Researcher: The target is a bacteriophage protein: MATTKNRNTPTRIGFRRSAPVAADAVCHAGAIAVLNATGYAAPATTATGLTALGVFHHYQDNTGGADGDQVVEIERGFFHFANSAGADEITRAAIGSVCYLVDDETVAATDGTASRSPAGIVDDVDEHGVWVCIDPTNGVAASA

The starting design is an antibody Fv: VH: QVQLVQSGAEVKKPGSSVKVSCKASGGTSDNLVISWVRQAPGQGLEWMGGIILSYGTANYAQKFQGRVTITADESSAYMELSSLRSEDTAVYYCATFPIEKAGGLFGYWGQGTLVTVSS VL: DIQMTQSPSTLSASVGDRVTITCRASQNINTFVAWYQQKPGKAPNLLIYKADTLETGVPSRFSGSGSGTEFTLTISSLQPDDLATYYCQQYLKGATFGQGTKVEVK

Co-folded model of the target and the binder:
């Protein structure tokens, strides 16, 4: 229904969100966090159907647990990760383009013959790695 | 150093299916992706889909969605094409890229498998 | 889907000629182009990746260039061993090949 009076809409701020952790997942602080196909947080890997969430804010260990037995905080933002080598290297020409998840600390320029999920938008590239903007709400997953 | 060895040539009737195997050896890693590329006689190369060998997750080109099934075990990938027609007569290649050059390149190719579809 | 349009379809050249093959992408693919050589009855061989980087063991007479949507494979001095069909391939998203360029002796 359209409103006919003022609405007390709940709000939230900040770049951290809690997420339930996938069964057996080990989340290392600073590693790339994804939402898996069933809606649980896990470390990034080479797979399709993952949604990049950001980085794990702290260590969490769900070894031996079922889906959701642990909870982890995940921070969205601009983060520095390892570049891929050779054919998959992200160059400065890719600034402003989507890059792809290789593992929980490494990104690549290409989708690896449709084997990878989007990580985020390349913000900058230096000799030590790649700055990536990861925000699950900025439309990267929808445009992939 | 990856070697890809494919199953032998096949002759099939229209409406049947074919399953081609591709065994990977040497230098295999967790993130090896095996793709299937076909080439009809006198025609160009056409990517059909691929599979992540370690996870068994398959991806398909839109043209082949619903007719192709790609599966894997520990060191082999399998491509099954159903409802065969004469225009499916082609050489079917499996291909992958070197582990140290991750990406969507095809640096290593199988020898090819000729599939002939005739009545 | 990213389409790759290759020209010419057939190219006749003499040994020693400079040969140029062009590939055009339907959208910006940065430098994520590979070039392959295929001889009759054989699987393709990777020549060039990332638009301009030669694969190990590829003769230095082969070179690549381009970015964005326009890409070029050049053979500086054609040799008899270079008579083959050449394909470009984008690898930014999935894989798409050009239709091929057959290089023949004039």
């Amino acid at each position: 229904m359209a409103t006919t009076k003022n609405r007390n809409t709940p709000t939230r701020i900040g770049f951290r969100r809690s997420a339930p952790v996938a069964a057996d997942a080990v989340c290392h602080a600073g590693a790339i966090a994804v939402l898996n196909a069933t809606g649980y947080a896990a470390p990034a890997t080479t797979a399709t159907g993952l949604t990049a969430l950001g980085v794990f804010h702290h260590y969490q260990d769900n070894t031996g647990g079922a889906d959701g037995d642990q909870v982890v905080e995940i921070e969205r933002g601009f983060f520095h990760f390892a570049n891929s080598a050779g054919a998959d290297e992200i160059t400065r020409a890719a600034i402003g383009s989507v890059c792809y998840l290789v593992d929980d600390e490494t990104v690549a320029a290409t989708d690896g013959t449709a084997s990878r999920s989007p990580a985020g938008i390349v913000d900058d590239v230096d000799e030590h790695g790649v700055w990536v903007c990861i925000d699950p709400t900025n439309g990267v997953a929808a445009s992939a | 150093q990856v070697q890809l060895v494919q199953s032998g040539a096949e002759v099939k009737k229209p409406g049947s299916s074919v399953k081609v195997s591709c065994k990977a050896s040497g230098g295999t890693s967790d993130n090896l992706v095996i793709s299937w590329v076909r080439q009809a006689p006198g025609q160009g190369l056409e990517w059909m889909g691929g599979i992540i060998l370690s996870y068994g997750t398959a991806n398909y080109a839109q043209k082949f969605q619903g007719r192709v099934t790609i599966t894997a075990d520990e060191s082999s990938a399998y491509m099954e094409l159903s409802s065969l027609r004469s225009e499916d007569t082609a050489v079917y290649y499996c291909a992958t890229f070197p582990i140290e050059k991750a990406g969507g390149l095809f640096g290593y190719w199988g020898q090819g498998t000729l599939v002939t579809v005739s009545s | 889907d990213i389409q790759m349009t290759q020209s010419p379809s057939t190219l006749s050249a003499s040994v020693g000629d400079r040969v140029t093959i062009t590939c055009r992408a339907s959208q910006n693919i940065n430098t994520f182009v590979a070039w392959y050589q295929q001889k009759p009855g054989k699987a393709p061989n990777l020549l060039i990746y990332k638009a301009d980087t030669l694969e190990t063991g590829v003769p230095s007479r082969f070179s690549g260039s381009g970015s964005g949507t326009e890409f070029t494979l050049t053979i500086s001095s054609l040799q008899p061993d270079d008579l083959a069909t050449y394909y470009c391939q984008q690898y930014l998203k999935g894989a798409t090949f050009g239709q091929g360029t057959k290089v023949e002796v004039k």

How does it sit?

Modeller: It mainly grips two target loops, around Ala87 to Glu89 and Ala109 to Ser115. VL Tyr91 spans both, VL Lys50 forms a salt bridge with target Glu89, and VH Trp47 rests against target Thr113. Numbering runs sequentially along each chain, and residues without a VH or VL label are the target's. All structures and binding outcomes here are computed, with no measurements behind them.

Researcher: The first trial puts tyrosine in place of VL Phe32, which lies against Ala109 and Thr110. Is it going to bind worse?

Modeller: No, it is predicted to bind better and becomes the current lead. The ring keeps both contacts, and its added hydroxyl probably supplies the gain through a hydrogen bond to the Glu89 backbone.

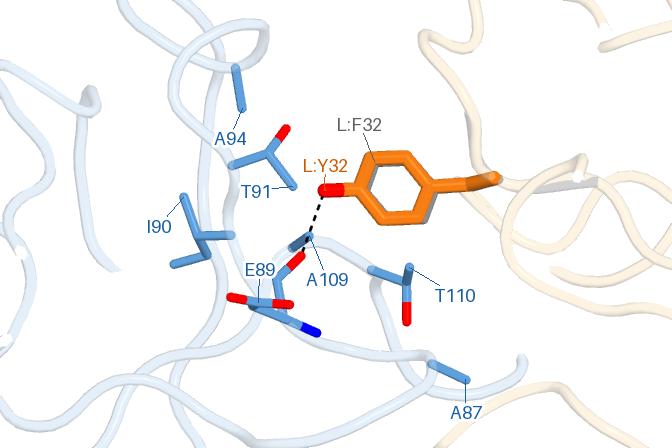
Tyrosine in place of VL Phe32 near Glu89, Ala109 and Thr110, with the old side chain gray, the new one orange and target residues blue. Dashes in these pictures mark polar contacts in a single prediction; a bond that most other predictions lack is treated as absent in the text.

Researcher: Take serine in place of VH Tyr55, which contacts Thr46, and glycine in place of VH Ala102, which grazes Ala87 and Asp88. How would you describe the impact?

Modeller: Positive, most likely, so both carry forward. VH Ser55 has no lasting contact, but VH Lys101 gains a backbone-to-backbone hydrogen bond with Ala87. Glycine may let CDR-H3 settle closer, though neither mutation is tested alone.

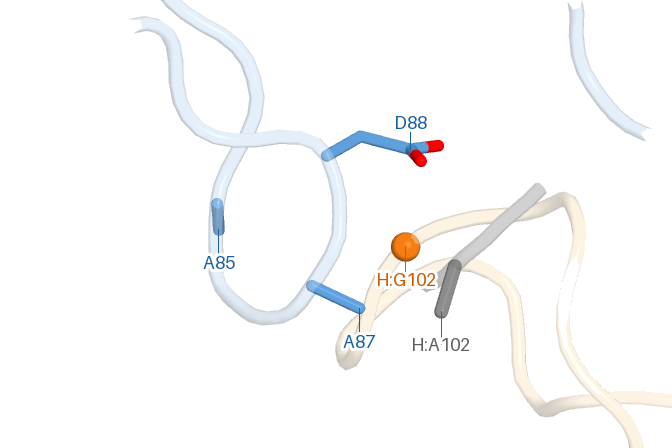
Glycine in place of VH Ala102, beside Ala85, Ala87 and Asp88.

Researcher: Consider arginine in place of VL Tyr49, a framework residue against Gly86 and Ala87, plus tyrosine in place of VL Leu92, whose backbone bonds to Asp111. Worth it?

Modeller: Probably not; binding is predicted to fall sharply. The Asp111 bond survives and VL Tyr32 gains contact with Asp88, but the arginine touches only Ala87. A flat ring may cover these small residues better, although either mutation could contribute.

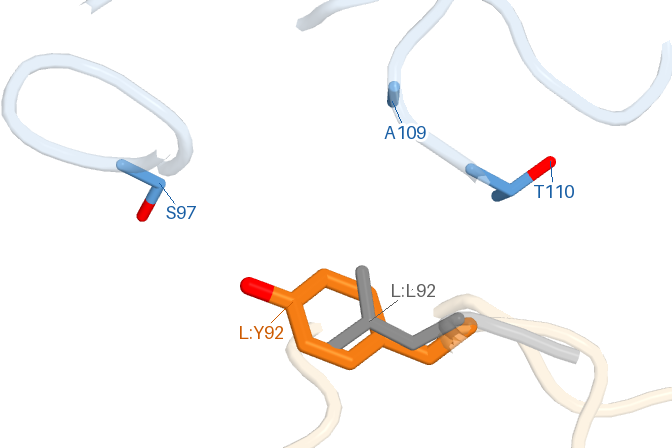
Tyrosine in place of VL Leu92, near Ser97, Ala109 and Thr110.

Researcher: This trial has leucine in place of VH Lys101, proline in place of VH Gly102, glycine in place of VL Tyr91 and serine in place of VL Ala95. The lysine and tyrosine bond to the Ala87 backbone, the tyrosine also contacts Thr110, and the other two only brush the target. What's the outcome?

Modeller: A large predicted reduction. Both Ala87 bonds vanish, along with VL Lys50's bond to Gly86 and VH Phe106's contact with Thr113. Removing the ring plausibly leaves a gap and proline may distort the loop, but their effects cannot be separated.

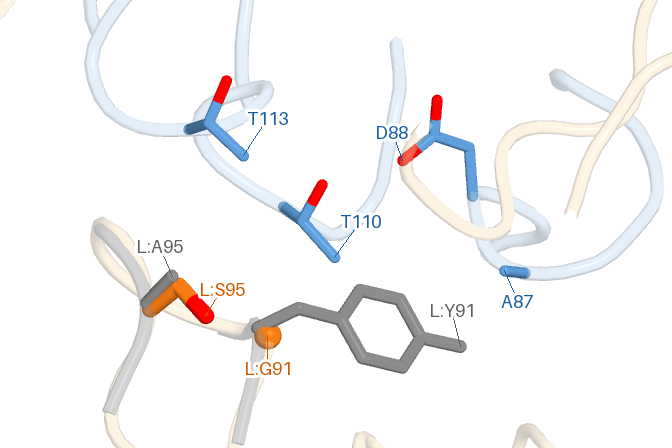
Glycine in place of VL Tyr91 and serine in place of VL Ala95, with Ala87, Asp88, Thr110 and Thr113.

Researcher: With only tyrosine in place of VL Leu92, the Asp111 partner, does it bind less well than the current lead?

Modeller: Yes, less well, by prediction. The backbone bond persists, so the contacts don't explain it. The drop is smaller than with VL Arg49 included, suggesting the arginine does harm too.

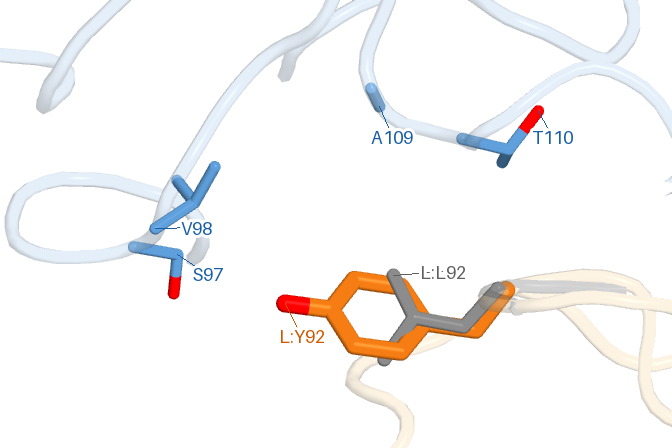
Tyrosine in place of VL Leu92, with Ser97, Val98, Ala109 and Thr110.

Researcher: What is expected from tyrosine in place of VL Thr31, which has no persistent target contact?

Modeller: Probably diminished binding. The ring reaches Ala93 in a target helix, so an added contact need not help. Its bulk may fit this edge poorly.

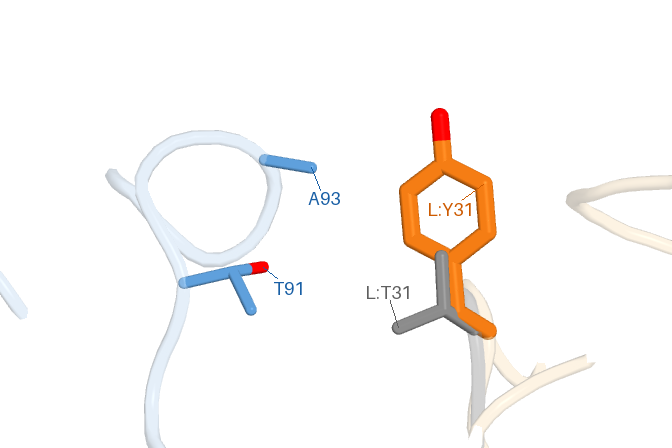
Tyrosine in place of VL Thr31, near Thr91 and Ala93.

Researcher: Now take phenylalanine in place of VH Val33, tyrosine in place of VH Phe97, glutamate in place of VH Lys101 and alanine in place of VH Leu105. The valine skims Thr113 and Ser115, VH Phe97 holds nothing steadily, the lysine's backbone bonds to Ala87, and the leucine leans on Ala87. Will binding be worse?

Modeller: No, the prediction is better, making this the current lead. VH Phe33 sits against Thr113 and Ser115, while VH Tyr97 hydrogen-bonds to Thr113 and the Gly112 backbone. VH Asn59 and VH Gly103 gain bonds to Thr113 and Thr110 respectively, and VH Glu101 keeps the Ala87 bond. Together these seem to outweigh the looser contact at VH Ala105 and VH Phe106, though no single mutation can take the credit.

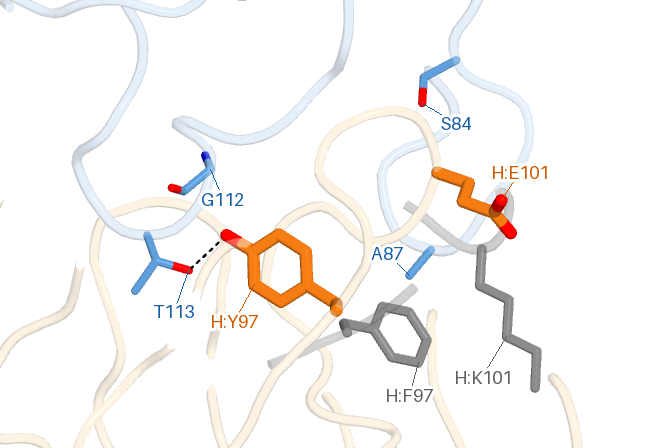
Glutamate in place of VH Lys101 and tyrosine in place of VH Phe97, with Ser84, Ala87, Gly112 and Thr113.

Researcher: Try tyrosine in place of VH Glu101, lysine in place of VH Gly102, and aspartate in place of both VH Ala105 and VH Phe106. The glutamate bonds to Ala87; the others lightly touch Ala87, Asp88 or Thr113. What's the impact?

Modeller: Strongly negative, most likely. The lysine forms a salt bridge with target Asp103, but the Ala87 bond goes, as do those from VH Tyr97 to Thr113 and VH Gly103 to Thr110. Neither aspartate finds a stable partner. The added bulk and charge may displace CDR-H3.

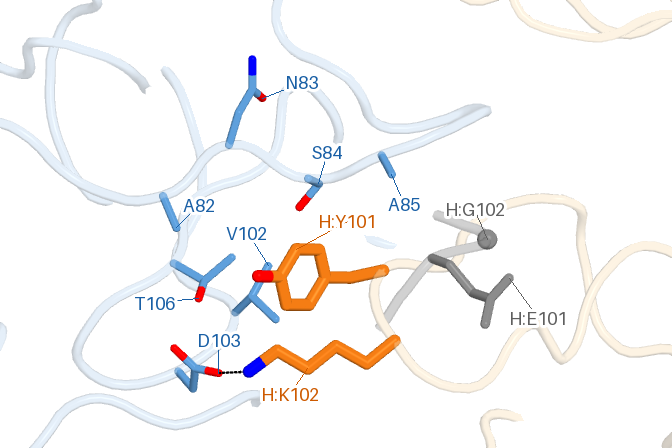
Tyrosine in place of VH Glu101 and lysine in place of VH Gly102, near target Ser84, Ala85, Val102 and Asp103.

Researcher: Is glycine in place of VH Ala105, which just brushes Ala87, worth having?

Modeller: Probably not; weaker binding is predicted. The light touch remains, but VH Gly103 loses its Thr110 bond. The methyl group may help steady this glycine-rich loop.

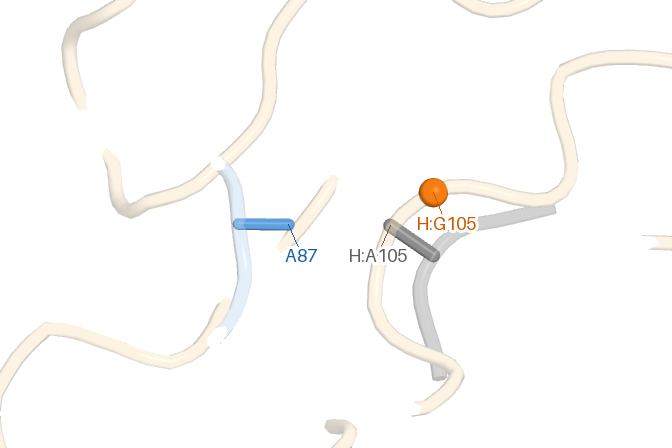
Glycine in place of VH Ala105, beside Ala87.

Researcher: What's the outcome of valine in place of VL Thr31, which now grazes Thr91?

Modeller: No meaningful shift is predicted, so threonine stays. The similarly sized valine makes the same faint contact, suggesting the hydroxyl matters little.

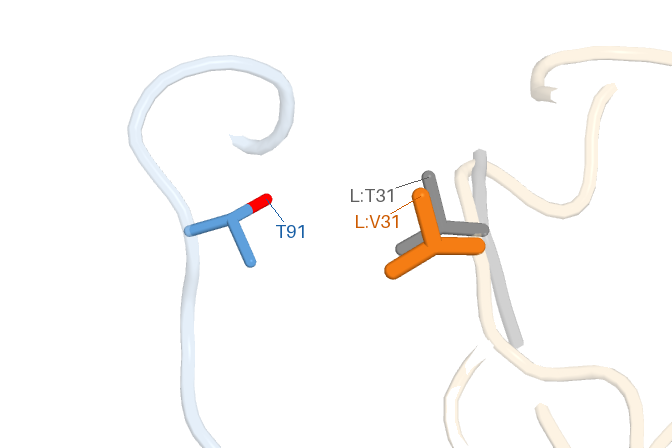
Valine in place of VL Thr31, beside Thr91.

Researcher: VL Asn30 skims Ala93, Ala94 and Ser97. With glutamine in place of it, does the design bind less well?

Modeller: No, about as well in the prediction, and the current lead stands. The longer amide settles against Ala94, apparently too marginal a contact to matter.

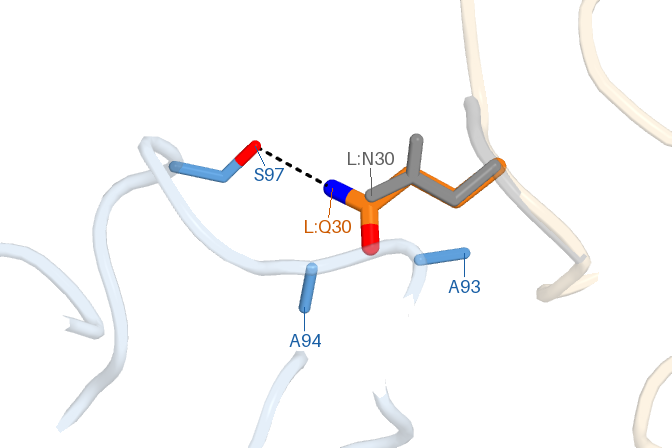
Glutamine in place of VL Asn30, near Ala93, Ala94 and Ser97.

Researcher: What is expected from glutamine in place of VL Tyr32 and arginine in place of VL Tyr91? Those tyrosines bond to the Glu89 and Ala87 backbones respectively, and both contact Thr110.

Modeller: Probably much diminished binding. The arginine keeps only the Ala87 bond, and the glutamine only the Thr110 contact. Some packing appears elsewhere, but VH Asn59 loses its bonds to Thr113 and Ala114, and VH Phe33 leaves Ser115. Flexible polar side chains seem poor substitutes for this pair of rings.

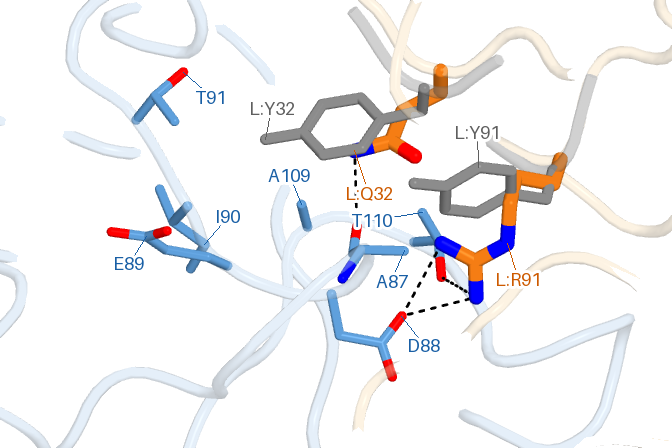
Glutamine in place of VL Tyr32 and arginine in place of VL Tyr91, with Ala87, Asp88, Glu89, Ala109 and Thr110.

Researcher: Consider leucine in place of VH Phe33, which covers Thr113 and Ser115, with phenylalanine in place of VL Leu92, bonded to Asp111. Will that bind worse?

Modeller: Yes, worse, as modelled. The Asp111 bond holds, but VH Leu33 misses Ser115 and VH Asn59 loses its Thr113 bond. Lost coverage could matter, as could the ring at VL 92, where tyrosine also fares poorly.

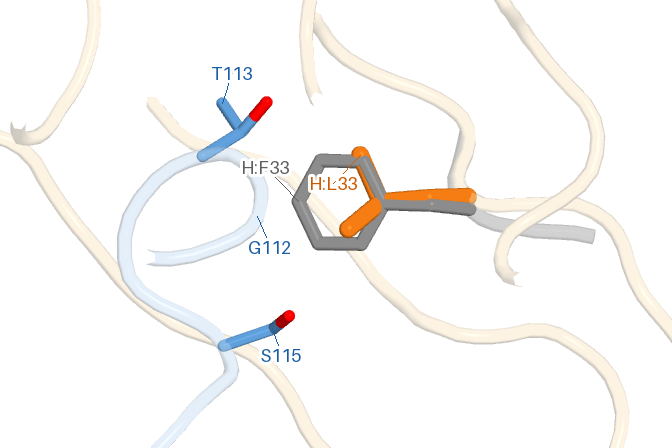
Leucine in place of VH Phe33, near Gly112, Thr113 and Ser115.

Researcher: How would you describe the impact of valine in place of VL Ala95, which lightly touches Thr113?

Modeller: Negative, most likely. Valine presses against Thr113, but VH Gly103 loses its Thr110 bond, perhaps because the branched side chain nudges the target loop.

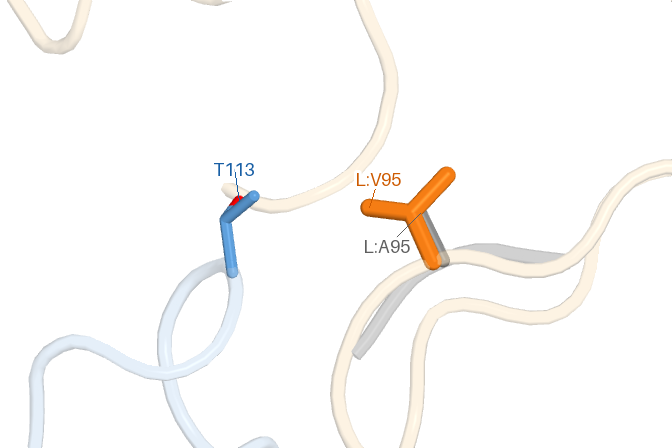
Valine in place of VL Ala95, beside Thr113.

Researcher: Which design comes out best overall?

Modeller: The current lead, with a confidently modelled interface and far better predicted binding than the start. It carries VL Tyr32 and VH Phe33, Ser55, Tyr97, Glu101, Gly102 and Ala105: VH: QVQLVQSGAEVKKPGSSVKVSCKASGGTSDNLFISWVRQAPGQGLEWMGGIILSSGTANYAQKFQGRVTITADESSAYMELSSLRSEDTAVYYCATYPIEEGGGAFGYWGQGTLVTVSS VL: DIQMTQSPSTLSASVGDRVTITCRASQNINTYVAWYQQKPGKAPNLLIYKADTLETGVPSRFSGSGSGTEFTLTISSLQPDDLATYYCQQYLKGATFGQGTKVEVK

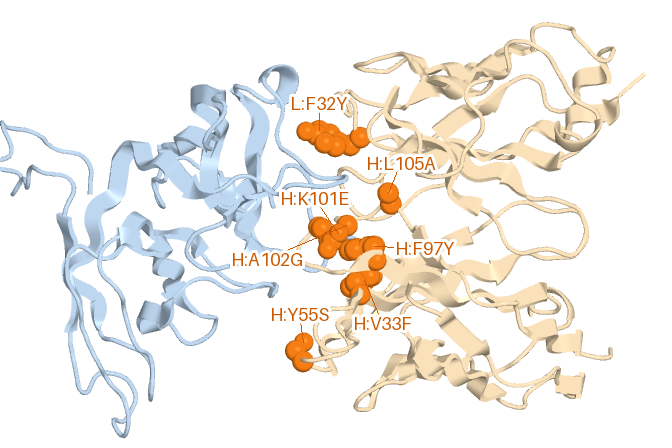
The whole final complex, with the target pale blue, the binder pale orange and side chains that differ from the start as orange spheres.

Researcher: What does this target want from a binder?

Modeller: The predictions favor aromatic rings against its two loops and hydrogen bonds to their backbones. Tyrosines at VL 32, 49 and 91 cover Ala87 to Glu89, with VL 32 and 91 also reaching Thr110 and VL Lys50 pairing with Glu89. VH Phe33, Trp47, Asn59 and Tyr97 surround Thr113, though the rings at VH 33 and 97 are only introduced together.

They also favor small residues, glycine at VH 102 and alanine at VH 105 and VL 95, preserving the backbone bonds from VH 101 to Ala87 and VH 103 to Thr110. VL 30 and 31 tolerate conservative mutations without gain. The predictions argue against rings at VL 31 or 92, replacing the VL tyrosines, and loading CDR-H3 with bulk and charge.